Mutating an antibody Fv against TnrA

The target is the HTH merR-type domain of the transcriptional regulator TnrA from Bacillus subtilis.

Target sequence: VISIGIVSELTGLSVRQIRYYEERKLIYPQRSSRGTRKYSFADVERLMDIANKREDGVQTAEILKDMRK

Starting Fv, numbered sequentially along each chain (H: marks heavy-chain residues, L: marks light-chain residues, and target residues have no prefix): VH: QVQLVESGGGVVRPGRSLRLSCAASGFTFSDFGMNWVRQAPGKGLEWVAYINKVGNVKYYRDSVKGRFTISRDDSKNTLYLQMNSLRTEDTAVYYCARERKSAISYSNGIHAMRVWGLGTTVTVSS VL: DIVMTQSPLSLSVTPGEPASISCRSSQSLQVIPGIARLDWYLQKPGHSPQLLIYLLSFRLSGVPDRFSGSGSGTEYTLKISRVEAEDVGVYYCMQSYQIPATFGQGTKLEIK

Folding the sequences together gives this model.
């Protein structure tokens, strides 16, 4: 499990962007007993894929469509 | 579309200077840190220098410290490498390379180099 | 400086067969379990290097899924499940963990 700050460093996505993709149900971080988000390797892998697509110029709407399954 | 094109290479004698340029296009240059990587004839890749997107953090391999200066001019979308006191061992193809996008300012390492130029050849010989 | 050591330095593979390239670092590149600051590049003959895999196992968009990266501790592996003619070139591992960034010596992949 990984904190959002480390996820942001690894993926190059801002904290706001990471939370946005959670809101859009592309990732499902767990919550610690204190309510802090804890990211799995699967979450990081999906966020890396999103970051790649953004660098390739893929529009957000297309990312959401492609990544929902 | 996304493109990096180096220029300024040439043949010079030891002790002379060269300035390499790397023209960037197809992306927002100011969003990215930049690297120079070189490759001596028949040899492997060697990282040379890095400059962050702000331009206030610069790193060099030890063998070029004090002789080479990396810089950037965001108004011209151009990366530079000023190479002074050139030695025969500086002979190589020089590539500019753009890092992966990152939201975080530079830390202890560099980011993977996603976009590479075509290279410009520097030959230092007597 | 972190020393990166690749093996083999040369590899000749029949098309359709798997290939495996190893890289060893002089110290751990791990950030967290399953994530290391170890990247893989391919330089095709006559071309500039291109990024294949970053942070141990993440494929760059457009890289075929027959390429995979893995590793732990100080040992890392790039695997190609079924080698194709377009995979010919020199493969480099690079550590992005600390300055100076350092490359392995390269592994030349050829087709038999």
């Amino acid at each position: 499990v990984i904190s959002i700050g480390i996820v942001s460093e690894l993926t190059g996505l801002s904290v706001r962007q990471i939370r946005y993709y959670e809101e859009r149900k592309l990732i499902y971080p767990q919550r610690s007993s204190r309510g802090t988000r804890k990211y799995s390797f699967a979450d990081v892998e999906r966020l890396m894929d999103i970051a790649n697509k953004r660098e390739d110029g893929v529009q957000t709407a297309e990312i959401l469509k492609d990544m929902r399954k | 579309q996304v493109q990096l094109v180096e220029s300024g290479g040439g043949v010079v004698r030891p002790g002379r200077s060269l300035r390499l340029s790397c023209a960037a296009s197809g992306f927002t240059f100011s969003d990215f840190g930049m690297n120079w990587v070189r490759q001596a004839p028949g040899k492997g890749l060697e990282w040379v220098a890095y400059i962050n997107k702000v331009g206030n953090v610069k790193y060099y391999r030890d063998s070029v410290k004090g002789r080479f200066t990396i810089s950037r001019d965001d108004s011209k979308n151009t990366l530079y490498l000023q190479m002074n006191s050139l030695r025969t061992e500086d002979t190589a193809v020089y590539y500019c390379a753009r890092e992966r996008k990152s939201a975080i300012s530079y830390s202890n390492g560099i980011h993977a180099m996603r976009v590479w130029g075509l290279g410009t050849t520097v030959t230092v010989s007597s | 400086d972190i020393v990166m050591t690749q093996s083999p330095l040369s590899l000749s593979v029949t098309p359709g067969e798997p290939a495996s390239i190893s890289c060893r670092s002089s110290q751990s590149l791990q950030v967290i379990p399953g994530i290391a600051r170890l990247d893989w590049y391919l330089q095709k003959p006559g071309h500039s290097p291109q990024l294949l895999i970053y942070l141990l196992s993440f494929r760059l968009s457009g890289v075929p899924d027959r390429f995979s990266g893995s590793g732990s501790g100080t040992e890392y592996t790039l695997k190609i499940s079924r080698v194709e003619a377009e995979d010919v070139g020199v493969y480099y591992c690079m550590q992005s963990y600390q300055i100076p960034a350092t490359f392995g010596q390269g592994t030349k992949l050829e087709i038999k």

No experiment stands behind these structures or binding outcomes; all are computed predictions.

How is binding affected by S to Q at position H:102 together with R to K at position H:114? H:S102 only grazes the target's E9 and G12, while H:R114 rests against E55 and forms salt bridges with E55 and D56.

Prediction: It isn't, really, so the starting design remains the baseline. H:Q102 stays on the fringe, and H:K114 keeps the salt bridges, suggesting that either positive side chain suits this acidic patch. Nearby, hydrogen bonds from H:R100 to the T11 backbone and from the H:K101 backbone to E55 disappear.

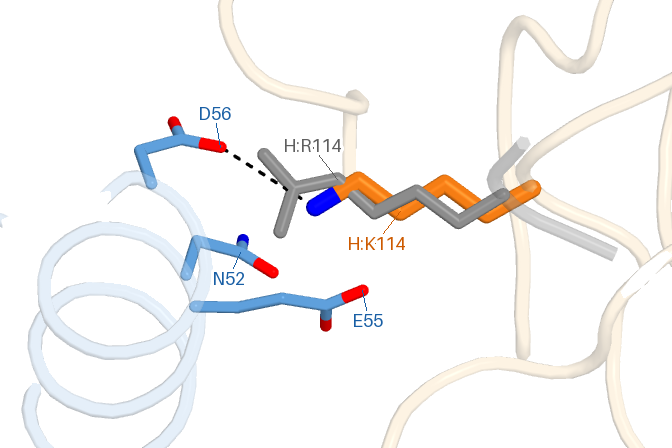
R to K at H:114 near target N52, E55 and D56, with the old side chain gray, the new one orange and target residues blue. These views use one predicted model apiece and draw its polar contacts as dashes; a bond that most other predictions lack is treated as absent in the text.

What is the expected effect of G to R at position H:109 with R to K at position H:114? H:G109 has no lasting contact with the target, and H:R114 pairs with E55 and D56.

Prediction: Expected to enhance binding slightly, and this candidate becomes the baseline. H:R109 forms a salt bridge with E9, while H:K114 holds E55 but not D56. L:V31 meets L10, and some light-chain contacts with N52 fall away. A long, positive side chain reaching a glutamate is a plausible benefit, though the gain belongs to the two mutations jointly.

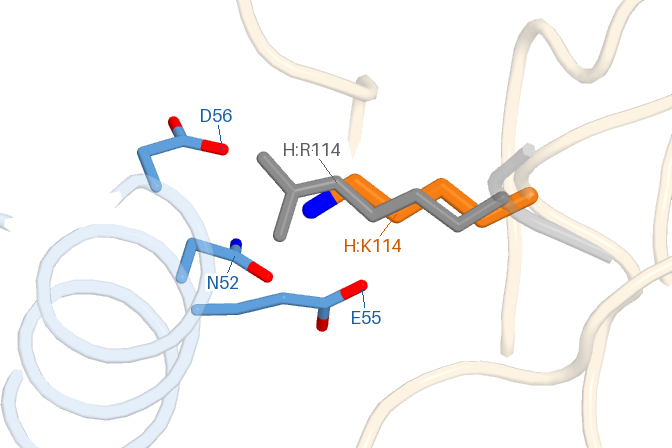
R to K at H:114, shown with target N52, E55 and D56.

Does E to K at position H:99 with F to S at position L:58 favor binding or disfavor it? H:E99 does not engage the target, whereas L:F58 lies against F41, E45 and M48.

Prediction: It strongly disfavors modelled binding, and the baseline stands. The Fv can no longer be placed reliably, so its new contacts are unknown. A small, polar serine would cover this largely hydrophobic helix face poorly, but the charge reversal in CDR-H3 could also be responsible.

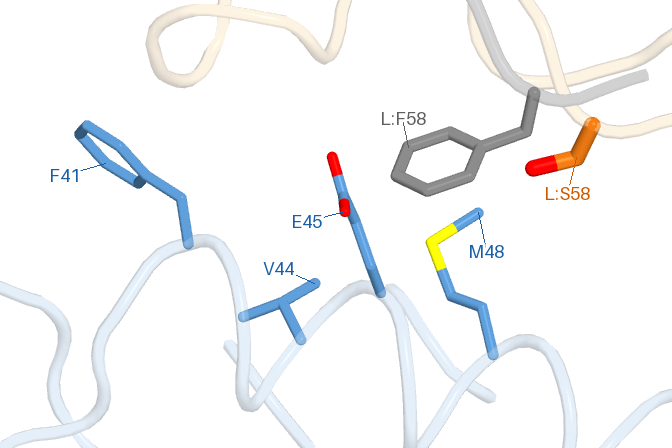
F to S at L:58 beside target F41, V44, E45 and M48.

Briefly, what do E to A at position H:99 and S to Q at position H:102 do to binding? H:E99 has no regular target partner, and H:S102 just brushes G12.

Prediction: No real effect is expected, and neither is kept. H:A99 stays clear of the target and H:Q102 still only brushes G12, although H:I104 settles against S14 and H:R109 against E9. The negative charge at H:99 appears dispensable here.

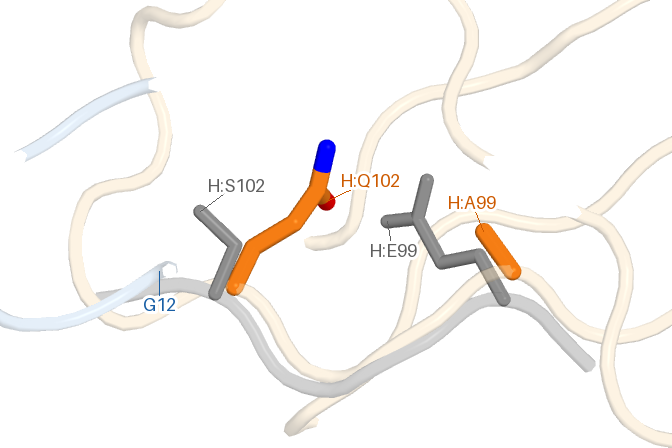
S to Q at H:102 and E to A at H:99, with target G12.

What happens when the binder carries R to G at position H:109 and I to P at position L:99? H:R109 forms a salt bridge with E9, while L:I99 makes no sustained target contact.

Prediction: Computed binding deteriorates sharply, so the baseline is unchanged. No dependable bound arrangement emerges. Glycine cannot pair with E9, but the starting design had that glycine and was only slightly behind, so proline may also contribute by distorting CDR-L3.

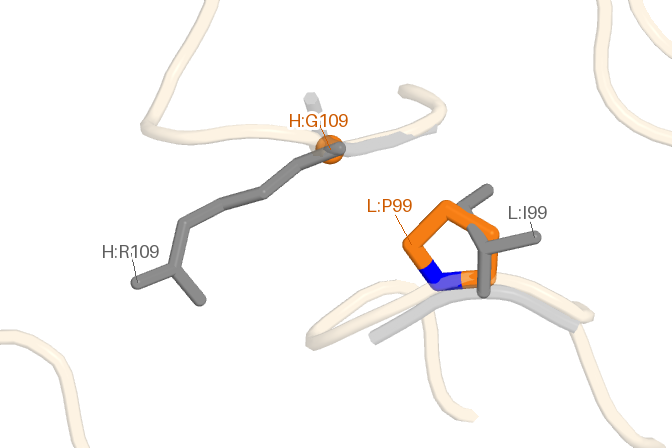
R to G at H:109 and I to P at L:99, with the old binder overlaid on the new pose and no target residue near enough to draw.

Would K to R at position H:114 and I to M at position L:35 leave the Fv binding any differently from the baseline? H:K114 leans on and pairs with E55, and L:I35 nestles among L10, F41 and V44.

Prediction: No, essentially no differently in the model, and neither is carried forward. H:R114 adds a salt bridge with D56, while L:M35 keeps F41 and V44 but loses L10. Both mutations preserve the side chain's character, which may explain the tolerance, though a gain and a loss could also be cancelling.

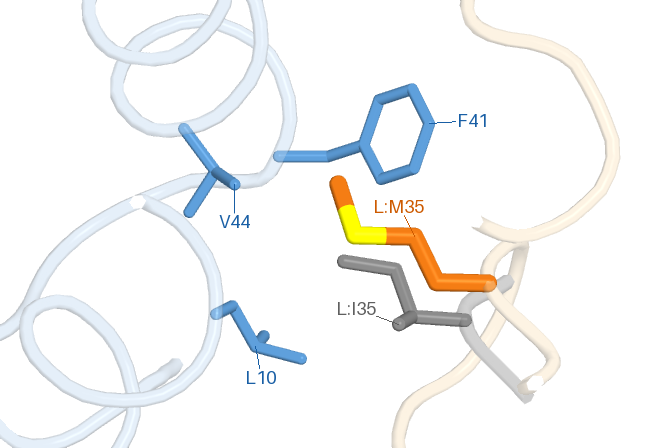
I to M at L:35 among target L10, F41 and V44.

How is binding affected by A to T at position H:103 with Y to L at position L:54? H:A103 shares a backbone-to-backbone hydrogen bond with G12 and touches L13 and S14. The framework residue L:Y54 lies on M48 and hydrogen-bonds to N52.

Prediction: Hardly at all, and the baseline stays. H:T103 keeps the backbone link and adds hydrogen bonds to Q17 and the G12 and S14 backbones. L:L54 still covers M48 but has no hydroxyl for N52, and H:K101 comes close to the similarly charged R54. These changes may offset one another.

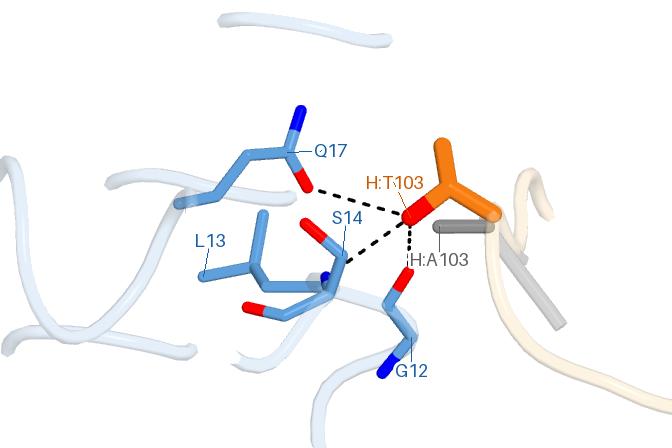
A to T at H:103 next to target G12, L13, S14 and Q17.

What effect should be expected from K to I at position H:101 with R to V at position L:37? H:K101 rests on E55 and hydrogen-bonds to it through its own backbone, while L:R37 skims E9 and L10.

Prediction: Expected to diminish binding, so both are dropped. H:I101 sits against E9 and G12 instead, and L:V37 has no stable contact. The salt bridge between H:R98 and E55 goes, as does the backbone bond between H:A103 and G12. CDR-H3 seems to shift, and removing two positive charges probably suits this acidic surface poorly.

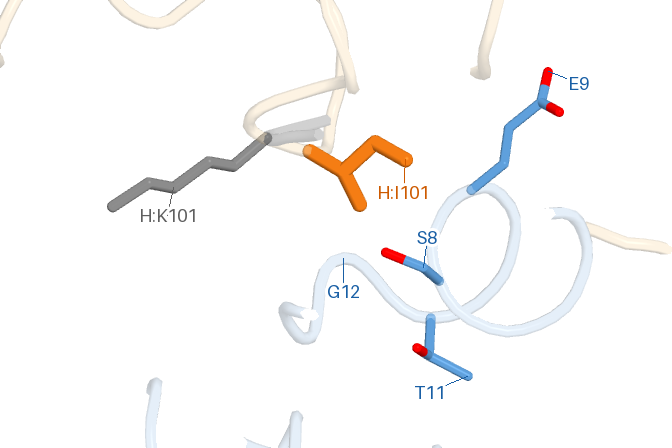
K to I at H:101 with target S8, E9, T11 and G12, the old binder overlaid on the new pose.

Does K to R at position H:101 favor binding or disfavor it? H:K101 lies against E55, with its backbone hydrogen-bonded to that residue.

Prediction: Neither, it seems, and the lysine stays. H:R101 only grazes G12 and E55, H:A103 gains contact with G12, and L:F58 loses F41. The backbone bond to E55 therefore looks nonessential, at least when the positive charge is retained.

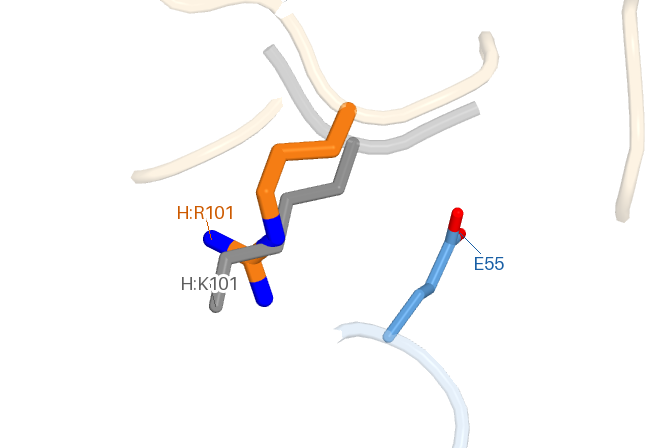
K to R at H:101 beside target E55.

In brief, what do E to Y at position H:99 and F to K at position L:58 mean for binding? H:E99 has no persistent target contact, and L:F58 covers F41, E45 and M48.

Prediction: They impair modelled binding and are not adopted. The Fv's placement is too uncertain for contacts to be read. Lysine might seem a match for E45, but it is a poor substitute for a ring against F41 and M48. Both candidates lacking L:F58 fare badly, although both also put a long or bulky residue at H:99, leaving the cause unsettled.

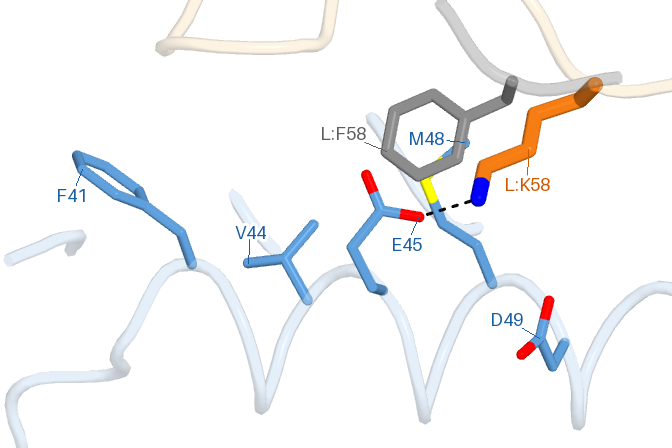
F to K at L:58 with target F41, V44, E45, M48 and D49.

What happens to binding with I to V at position L:32 and L to N at position L:60? L:I32 touches I2, while L:L60 has no consistent target partner.

Prediction: Binding probably improves slightly in the model, and this candidate is the new baseline. L:V32 touches I2 and I6, and L:N60 stays off the target. L:S61 gains a hydrogen bond to D56, while H:A103 parts from L13 and L:V31 from L10. The smaller valine may fit the hydrophobic patch better, or the asparagine may adjust CDR-L2.

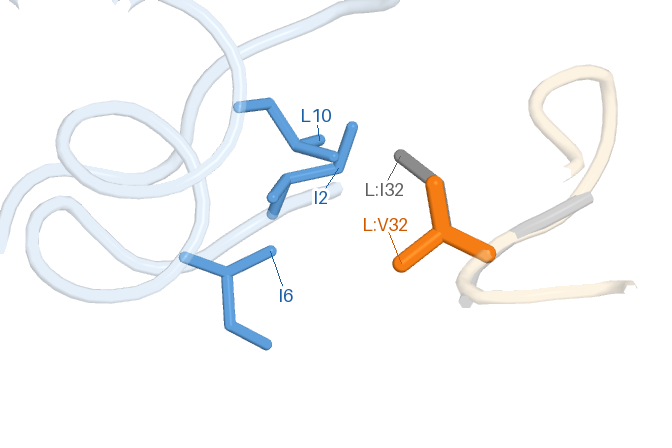
I to V at L:32 near target I2, I6 and L10.

Would R to F at position L:37 and S to H at position L:61 make the Fv bind any differently? L:R37 is in marginal contact with E9 and L10, and L:S61 hydrogen-bonds to D56.

Prediction: Yes, it is expected to bind more weakly, so the baseline holds. L:F37 presses against E9 and L10, but L:H61 scarcely reaches D56. H:K114 loses the D56 salt bridge it has in this baseline, and L:Y54 leaves M48. The added contacts apparently fail to make up for those lost, though either mutation could be at fault.

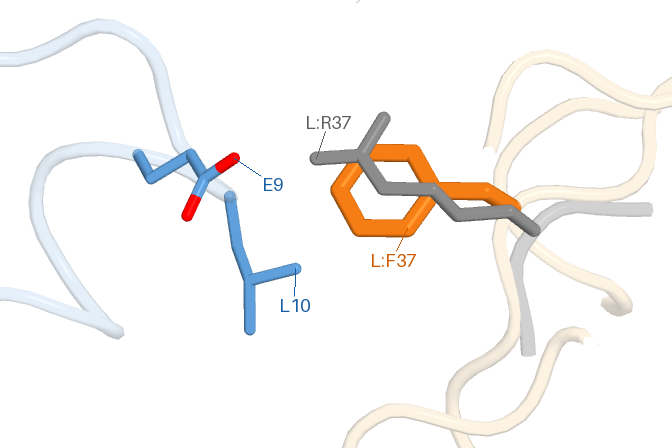
R to F at L:37 beside target E9 and L10.

How is binding affected by I to E at position L:35? In the baseline, this CDR-L1 isoleucine sits against L10 and F41.

Prediction: Negatively, and by a large computed margin, so the isoleucine stays. No trustworthy complex is obtained, but this single mutation does identify the position responsible. Burying a carboxylate against leucine and phenylalanine probably costs it its surrounding water without supplying a partner. That fits the earlier tolerance of nonpolar methionine here.

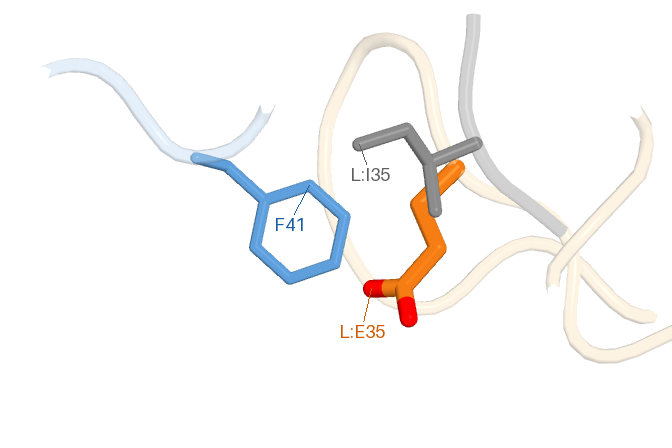
I to E at L:35 with target F41, the old binder overlaid on the new pose.

What is the expected effect of I to P at position H:104 with K to R at position H:114? H:I104 touches E9, and H:K114 rests on E55 and pairs with E55 and D56.

Prediction: Expected to diminish binding, and neither is retained. H:P104 contacts S14, while H:R114 hydrogen-bonds to N52 in place of the salt bridges. The backbone bonds from H:K101 to E55 and from H:A103 to G12 vanish. Since arginine at H:114 is tolerated in other candidates, proline may be reshaping CDR-H3, though it is not tested alone.

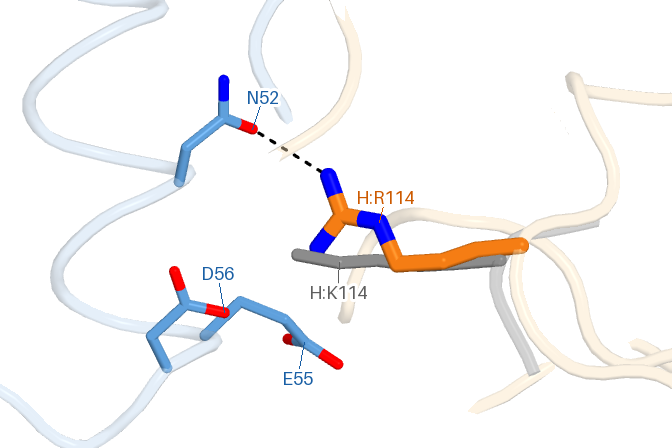
K to R at H:114 near target N52, E55 and D56.

Does R to F at position H:100 with V to F at position L:32 favor binding or disfavor it? H:R100 hydrogen-bonds to the L10 backbone, and L:V32 touches I2 and I6.

Prediction: It disfavors computed binding, leaving the baseline in place. H:F100 lies on N52 and E55, and L:F32 on I2 and L10. H:K114 loses its salt bridge with E55, and H:K101 approaches the positive R54. Either ring may push the interface out of its preferred charge pairing.

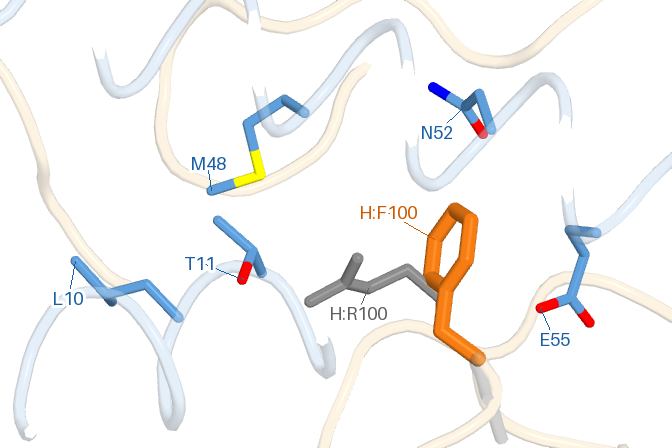
R to F at H:100 with target L10, T11, M48, N52 and E55.

Briefly, what does S to Q at position H:102 do on its own? H:S102 makes only glancing contact with G12.

Prediction: It improves modelled binding and joins the baseline. H:Q102 merely skims E9 and G12, so its own contacts do not explain the gain. H:R100 trades the L10 backbone for a hydrogen bond to N52, H:A103 regains L13, H:R109 renews its salt bridge with E9, and H:I104 leaves E9. The effect may be indirect and dependent on context, since this mutation brings no gain when paired with others on earlier baselines.

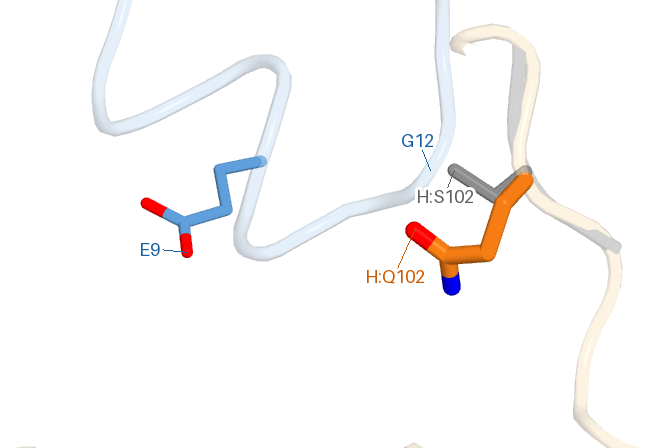
S to Q at H:102 beside target E9 and G12.

What happens when the binder carries A to S at position L:36 and Y to H at position L:97? Neither original residue is in regular contact with the target.

Prediction: Computed binding stays about level, and neither is kept. L:S36 and L:H97 also remain off the target. Elsewhere, L:R37 pairs with E9, L:V31 meets L10, and the L:R59 backbone bonds to N52 as H:R100 lets go of it, apparently with little net benefit.

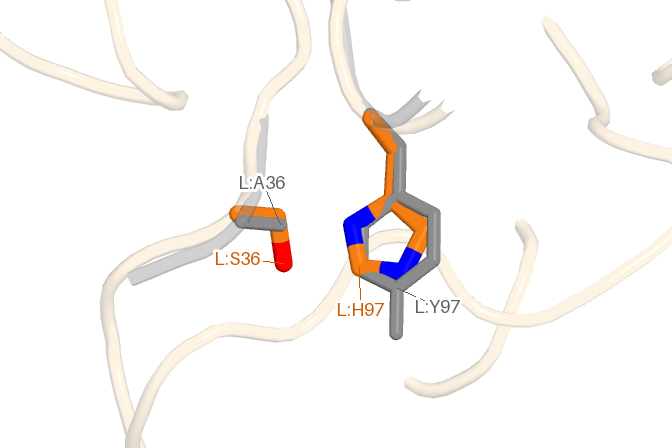
A to S at L:36 and Y to H at L:97, with no target residue near enough to draw.

The best design overall carries S to Q at H:102, G to R at H:109, R to K at H:114, I to V at L:32 and L to N at L:60. It is predicted to bind far better than the starting Fv, with moderate confidence in the modelled interface.

Final design: VH: QVQLVESGGGVVRPGRSLRLSCAASGFTFSDFGMNWVRQAPGKGLEWVAYINKVGNVKYYRDSVKGRFTISRDDSKNTLYLQMNSLRTEDTAVYYCARERKQAISYSNRIHAMKVWGLGTTVTVSS VL: DIVMTQSPLSLSVTPGEPASISCRSSQSLQVVPGIARLDWYLQKPGHSPQLLIYLLSFRNSGVPDRFSGSGSGTEYTLKISRVEAEDVGVYYCMQSYQIPATFGQGTKLEIK

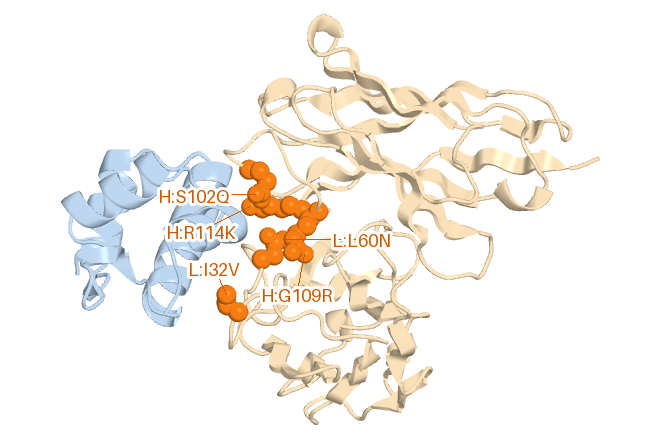
The final complex, with the target pale blue, the binder pale orange and side chains that differ from the start as orange spheres.

What does this target want from a binder? On its nonpolar surface, the predictions favor hydrophobic light-chain residues: a compact L:V32 against I2 and I6, L:I35 against L10 and F41, L:L55 against L10, and an aromatic L:F58 across F41, E45 and M48. L:Y54 covers M48 and bonds to N52, while the small, polar L:S61 reaches D56.

For the acidic residues, they favor positive side chains in CDR-H3: H:R98 at E55, lysine or arginine at H:114 for E55 and D56, and H:R109 at E9. The same loop supplies hydrogen bonds from H:R100 to N52 and from the backbones of H:K101 and H:A103 to E55 and G12, respectively. Glutamine at H:102 helps in the final context despite little direct contact.

The clearest predicted liability is a negative charge at L:35. With less certainty, because the mutations come in pairs, the predictions also discourage polar replacements for L:F58, lysine or tyrosine at H:99, prolines at H:104 or L:99, hydrophobic replacements for H:R100, H:K101 or L:R37, and rings at L:32 or L:61.